The binder covered a helical stretch of the target, a fatty acyl-CoA reductase from Reduviidae, where exposed leucines lie among charged side chains, and reached onto a neighbouring strand and loops. Every structure and binding outcome here came from a computational prediction, and none was measured experimentally.

Target sequence: MSVREWYKGKNVLLSGGTGFMGKVLVEKLLRSCTDIGTIFIICRSKRGVNPSQRIADFAKLPLFAPLLKQNPKALQKLIAIEGDITEEDLGLKPEVKQKLQQNVNIIFHVAASLKLEAGLKEAVDFNLKGTKRMLELALGIKNLEGVQHKTTVTSGGDSGHHLQQKIPYKLWLDSAPFYRYF

Starting binder: DRRMSADVREELEELIEEALKKNGKSAAEAISAITSLLLEFSGTEGVSIEEVFDFAIEVVREYSQ

Co-folded model of the target and the binder:
């Protein structure tokens, strides 16, 4: 089964989708997997811009320009979900959580950028607990077929290192033993 | 999901501390390695993800004191 066929009709939940690596992942999914379902992106308001507007602003980015030229409606598959990975239940209202758990097939947990200089306390409070909260949501998803965890590391400022780990999903979620990389 | 026995907790704690020691220059790399370890450990030992992560959070916090 090809990667494109595997994603056909599949609904995705994405954390970190407004970060650099998250945007790259969104663009690749929309470009390479044109029959993908809905991509739900968890994000919070930032600098007075609500989640829906933050996702709508993707259309203005050079990263998405070639995709939109080829497929002007590509970003309509994106739905913003207001949430906060630092809060219990990801800051989701119960009805939103339930709707995601009924409809999501695939999770991409793209951890927020960690500064290379970050201490262990900060990394635990933000990234380890954030991953735990995403996985707790995942355990209630009715038709979960895959989970992927990626971490991005930065050394303060605009530069950084990208760390990517493939979660051995098969070990505790038998229904989705494989992800295909693009 | 199983509860973690004292022996299982001791084994997991040693693995977490080894990952912290091995990745001592980068908290981000250490936590990334620990996340992978916890997922594999939970799957292999049949212990709940919640219990494994809660325990690991406490181990890492104690280590950083």
């Amino acid at each position: 089964m090809s990667v494109r066929e595997w994603y056909k009709g599949k609904n995705v939940l994405l954390s970190g989708g407004t970060g650099f690596m998250g945007k790259v992942l969104v663009e690749k999914l929309l470009r390479s997997c044109t029959d993908i379902g809905t991509i739900f992106i968890i994000c919070r308001s930032k600098r007075g811009v609500n989640p829906s507007q933050r996702i709508a602003d993707f259309a203005k980015l050079p990263l998405f320009a070639p995709l939109l030229k080829q497929n002007p409606k590509a970003l309509q598959k994106l739905i913003a979900i207001e949430g906060d990975i630092t809060e219990e239940d990801l800051g989701l209202k119960p009805e939103v959580k339930q709707k995601l758990q009924q409809n999501v097939n695939i999770i991409f947990h793209v951890a927020a950028s960690l500064k290379l200089e970050a201490g262990l306390k900060e990394a635990v409070d933000f990234n380890l607990k954030g991953t735990k909260r995403m996985l707790e949501l995942a355990l209630g998803i009715k038709n979960l077929e895959g989970v992927q965890h990626k971490t991005t590391v930065t050394s303060g400022g605009d530069s950084g290192h990208h760390l990517q780990q493939k979660i051995p999903y098969k070990l505790w979620l038998d229904s989705a033993p494989f992800y295909r990389y693009f | 999901d199983r509860r973690m026995s004292a022996d299982v907790r001791e084994e997991l704690e040693e693995l977490i501390e080894e990952a912290l020691k091995k990745n001592g220059k980068s908290a981000a790399e250490a936590i990334s390695a620990i996340t992978s370890l916890l997922l594999e450990f939970s799957g292999t030992e049949g212990v709940s993800i919640e219990e494994v992560f809660d325990f690991a959070i406490e181990v890492v916090r104690e280590y950083s004191q």

The binder had 65 residues in three helices, so any residue numbered above 100 here belongs to the target. Helix 2 ran from the target's L120 toward H149 and I167, while helix 3 lay along V124, L128, K132 and L135. Each variant was built on the best design so far, the baseline, and compared with it.

The first variant combined L39H, E40R and F53E. In helix 2, L39 had rested against L135 and I167, and E40 had no consistent partner; in helix 3, F53 had covered L128, T131, K132 and L135. The set was predicted to be very harmful, and the binder could not be placed reliably. Polar groups on a greasy surface were a likely cause, though no single swap could be blamed.

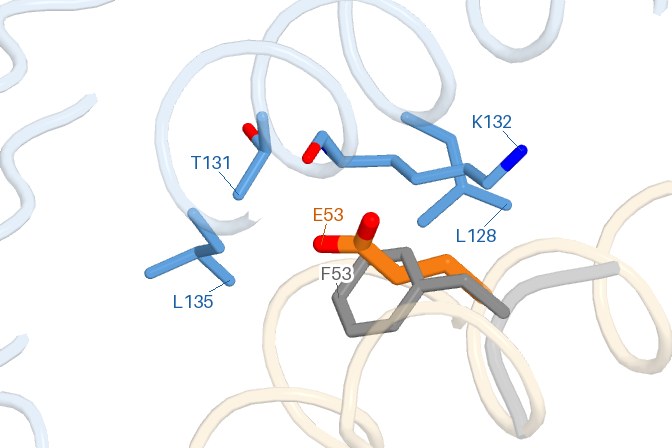
F53E overlaid on the earlier pose near L128, T131, K132 and L135, with the old side chain gray, the new one orange and target residues blue. Here and below, any dashes link polar atoms that lie close in one sampled model; the text counts only contacts that most of the models share.

S36D changed a helix 2 serine that had grazed Q165. It was predicted to be harmless, but no gain. The aspartate only brushed H149, and the binder moved, parting T35 from T131 and L39 from L135. Position 36 seemed peripheral.

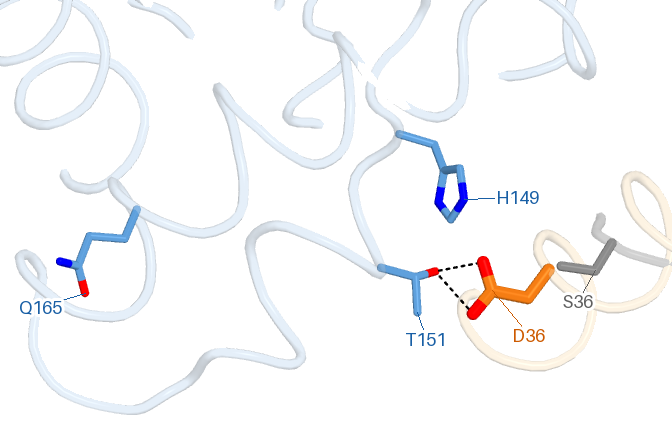
S36D beside H149, T151 and Q165.

A27M, L39V and F53I came together. A27, early in helix 2, had sat against G119 and L120, while L39 and F53 shared L135. The prediction was plainly harmful, with no dependable binding arrangement. All three replacements were hydrophobic, which suggested that size and shape mattered as well as greasiness.

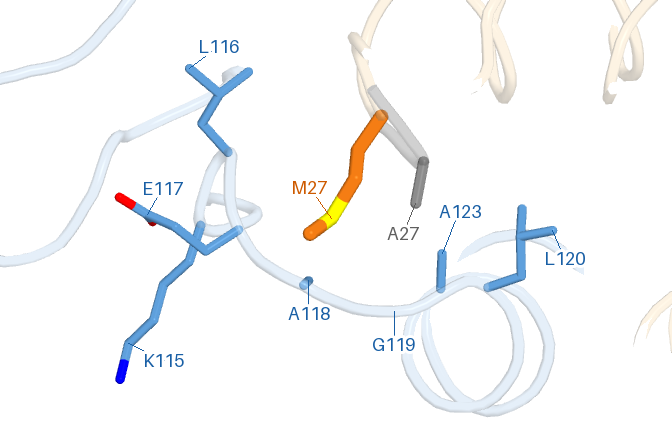
A27M overlaid on the earlier pose near G119, L120 and A123.

S26D altered the loop before helix 2, where serine had lightly touched L116. This swap was predicted to be very helpful and became the baseline. The aspartate merely skimmed L120, but the binder reseated: L20 and I31 gained V124, and I34 gained L128, while A27 left L120 and I31 left L120 and L128. Aspartate can stabilise the start of a helix, but its own contacts did not explain the gain.

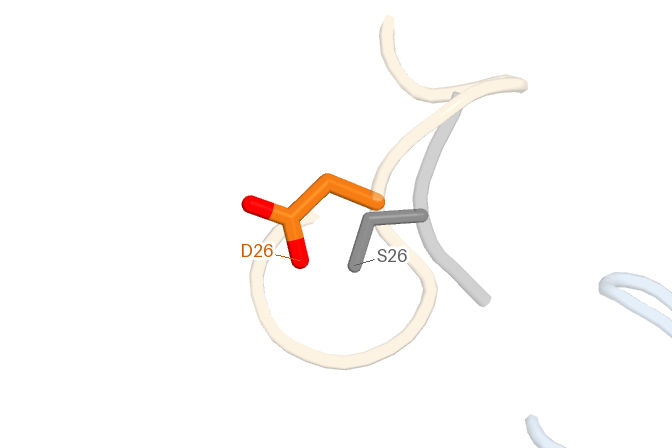
S26D, with the old binder overlaid on the new pose and no target residue close enough to draw.

In helix 1, N23Y replaced an asparagine at the fringe of L120. It came out as plainly harmful in the prediction. The tyrosine found no stable partner, and although E50 reached K132, L20 lost V124, V60 lost D125 and R61 lost a backbone hydrogen bond to K121. The ring apparently disturbed its neighbours without contributing anything itself.

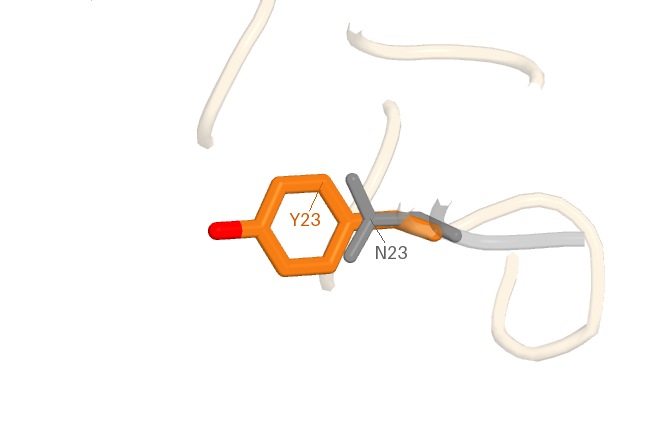
N23Y, with the old binder overlaid on the new pose and no target residue within drawing range.

The next variant carried G24R, T35I and R61Q. The loop residue G24 had brushed L120, and T35 in helix 2 had leaned on H149. R61 in helix 3 had a backbone hydrogen bond to K121 and a salt bridge to D125, but lay near the like-charged K129. Together the swaps were predicted to be clearly helpful, and all were kept. I35 spanned L128, T131 and H149, Q61 grazed V124 and K129, and R24 made no lasting contact. The binder also resettled, returning A27 to L120 and I31 to L128. Fuller hydrophobic packing and less repulsion were both plausible, but could not be separated.

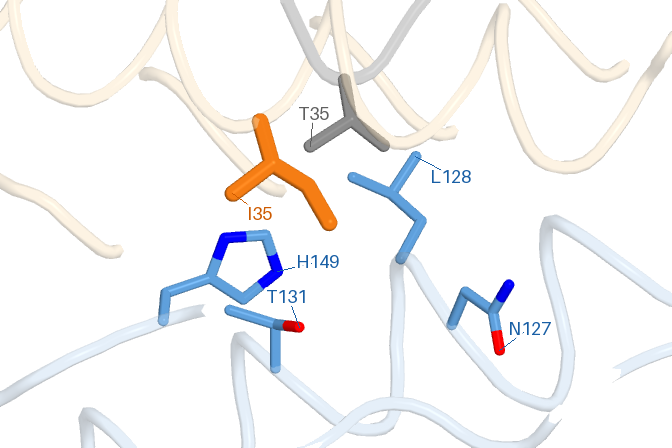
T35I among N127, L128, T131 and H149.

I31L was paired with A56L. I31 in helix 2 had nestled among L120, A123, N127 and L128, and A56 in helix 3 had just reached L128. The pair was predicted to be severely harmful. L31 moved to V124, N127 and T151, L56 pressed on L128, and both L20 and A27 came off L120. Altered branching or added bulk may have pushed the binder out of register.

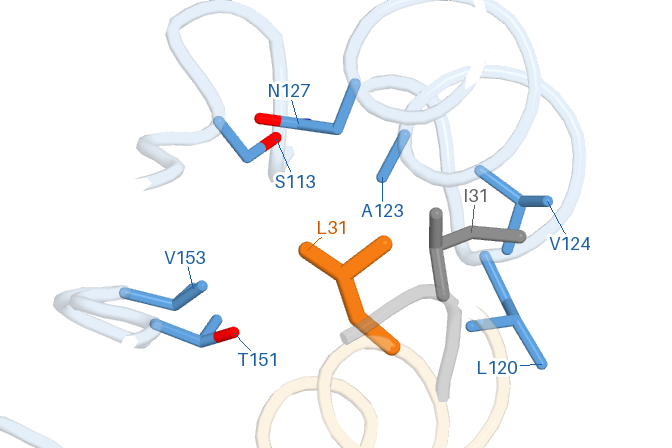
I31L near L120, A123, V124, N127 and T151.

A28G and S32E both lay in helix 2, where A28 had skimmed L114, A123 and N127, and S32 had rested on T151. They were predicted to be harmless, leaving the baseline unchanged. G28 stayed marginal, and E32 hydrogen-bonded to H149, perhaps only trading one modest contact for another.

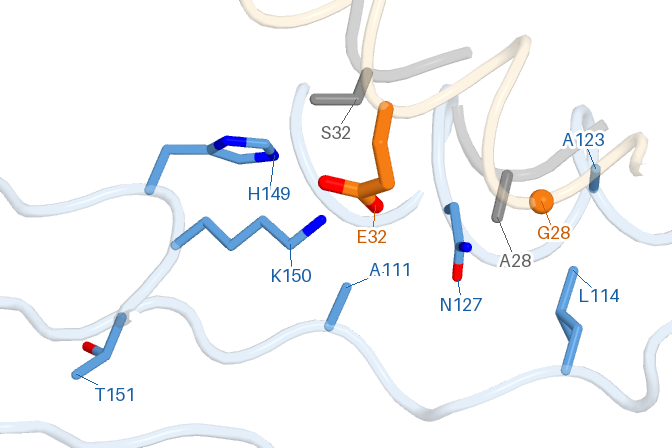
S32E and A28G near L114, A123, H149 and T151.

L20V, A27L and A28L followed. L20 in helix 1 had lain against L120, A27 against G119 and L120, and A28 at the edge of the interface. The predicted effect was strongly harmful. V20 scarcely reached L120, L27 met L120 and A123, and L28 met L114 and T151, while I31 slipped off L128. The shorter valine may have given up useful packing, or the leucines may have wedged helix 2 aside.

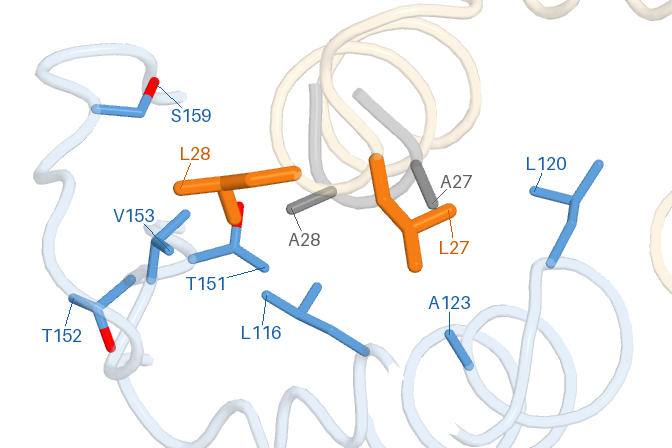
A27L and A28L near L120, A123 and T151, with the old binder overlaid on the new pose.

Another variant joined L39I, D54G and I57Y. L39 now only brushed L135; in helix 3, D54 formed a salt bridge with K132, and I57 lay across L128 and K129. This combination was predicted to be very harmful. I39 touched T131, L135, V147 and H149 in a displaced binder, but G54 had no partner and Y57 moved to D125. The lost charge pair, a helix-weakening glycine and the bulky ring were all suspects.

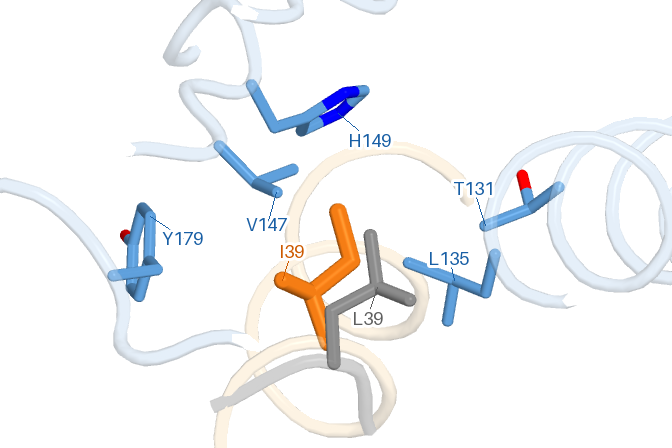
L39I near T131, L135, V147 and H149, with the old binder overlaid on the new pose.

I31V trimmed the side chain lodged among L120, A123, N127 and L128. The prediction rated it harmless, and the baseline stayed. Valine kept all those partners except L120, so that contact appeared dispensable at this position.

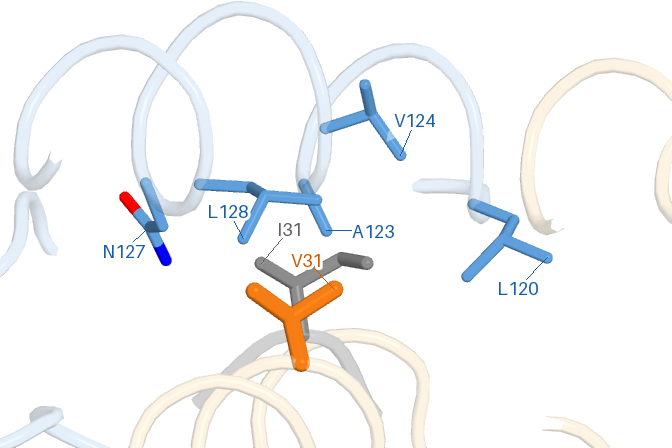
I31V among L120, A123, V124, N127 and L128.

S32E and L39I were then combined, replacing the serine on T151 and the leucine grazing L135. They were predicted to be neutral and were not kept. E32 again hydrogen-bonded to H149, and I39 settled against I167 as the binder moved. Since isoleucine was tolerated here, D54G and I57Y became the likelier culprits in the earlier triple.

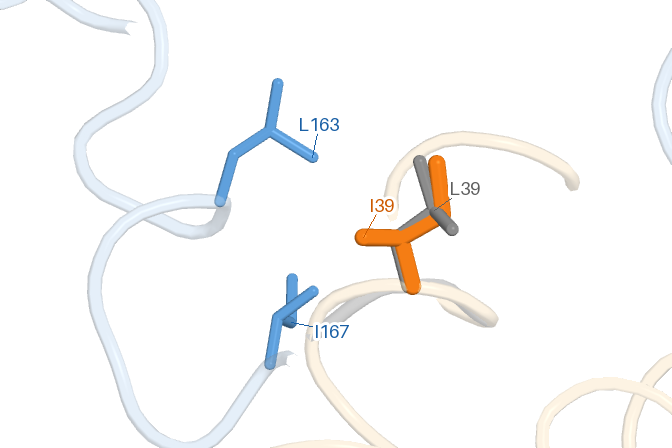
L39I near L163 and I167, with the old binder overlaid on the new pose.

A28G returned alongside I31S, changing the marginal alanine and the isoleucine among L120, A123, N127 and L128. The pair was predicted to be plainly helpful and became the baseline. S31 fitted against N127 and hydrogen-bonded to it, while G28 skimmed T151 and T152. L20 gained V124, I34 gained L128, and V60 moved from L120 to K121, while A27 let go of G119 and L120. A small hydroxyl probably suited the asparagine's amide, although the glycine may have helped make room.

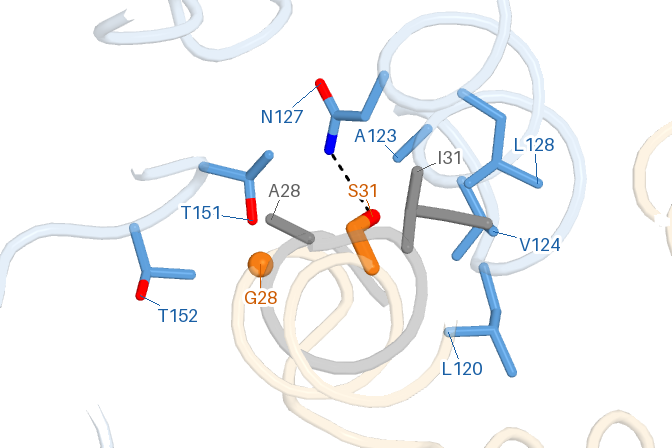
I31S and A28G near A123, N127, T151 and T152.

E29A removed a helix 2 glutamate that had faintly touched T152. Predicted to be harmless, it was not carried forward. The alanine had no regular target contact, suggesting that the original one had mattered little.

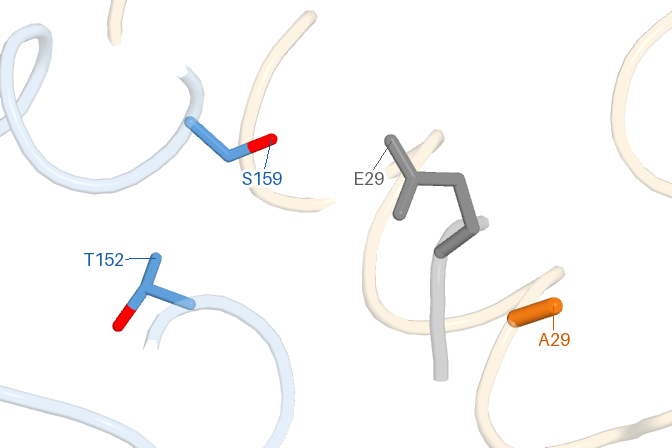
E29A near T152 and S159.

E14R reversed a charge in helix 1, at a position with no consistent target partner. This was predicted to make no real difference, so the baseline held. The arginine also stayed clear of the target, which probably explained the tolerance.

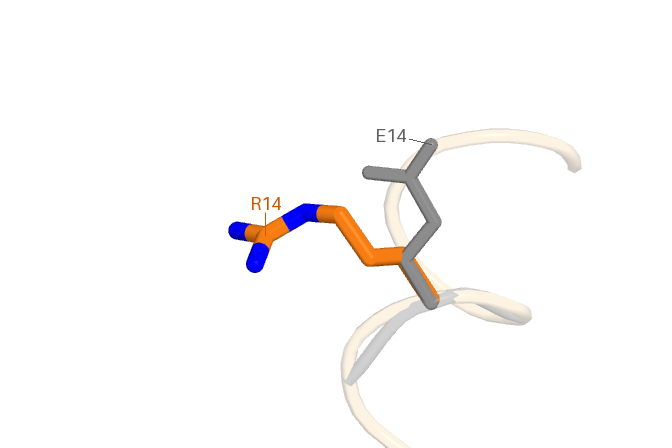
E14R, with the old binder overlaid on the new pose and no target residue near enough to show.

S31L replaced the serine hydrogen-bonded to N127. On its own, this swap was predicted to be very harmful. Leucine touched A123, N127 and L128, but the hydrogen bond was gone, and L20 lost V124, I34 lost L128 and V60 slid back to L120. Both variants with leucine here had fared badly, whereas isoleucine and valine had been comparable, so leucine's shape probably mattered as well as the lost bond.

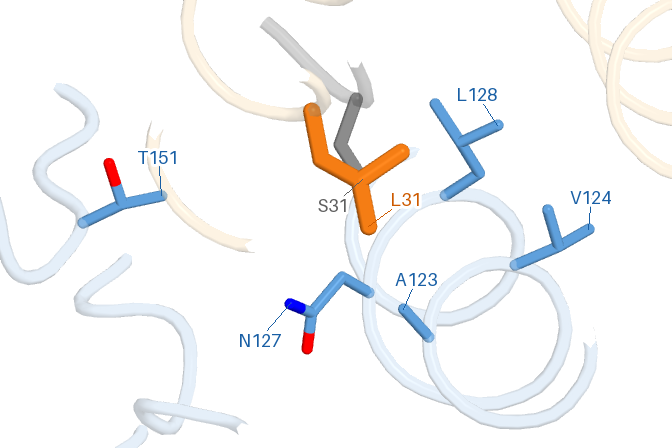
S31L among A123, V124, N127, L128 and T151.

The best design carried G24R, S26D, A28G, I31S, T35I and R61Q. It was predicted to bind far better than the start, with a confidently modelled interface.

Final binder: DRRMSADVREELEELIEEALKKNRKDAGEASSAIISLLLEFSGTEGVSIEEVFDFAIEVVQEYSQ

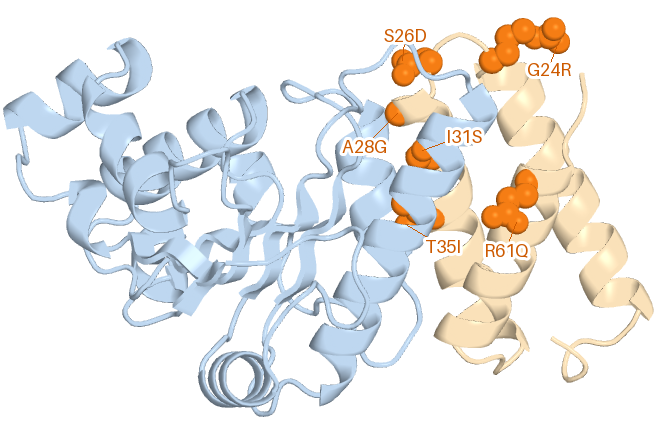
The final complex, with the target pale blue, the binder pale orange and side chains that differ from the start as orange spheres.

The predictions favored a hydrophobic band along the target's helix: binder L20 on L120 and V124, I34, I35, F53 and I57 around L128, I49 on L135, V60 on V124, and leucine or isoleucine at 39 against I167. Polar partners complemented it, with a small serine at 31 for N127, D54 for K132, and Q61 for D125 and K121. Aspartate at 26 gave the clearest single-swap gain, for reasons that remained uncertain, while positions 14, 29, 32 and 36 tolerated the changes tried.

The predictions disfavored leucine at 31 and tyrosine at 23. On the weaker evidence of combined swaps, they also argued against shortening L20, adding bulk at 27, 28 or 56, putting a polar residue at 39, or replacing F53, D54 or I57. Overall, they favored side chains that let both contacting helices sit well, rather than those that simply touched more of the target.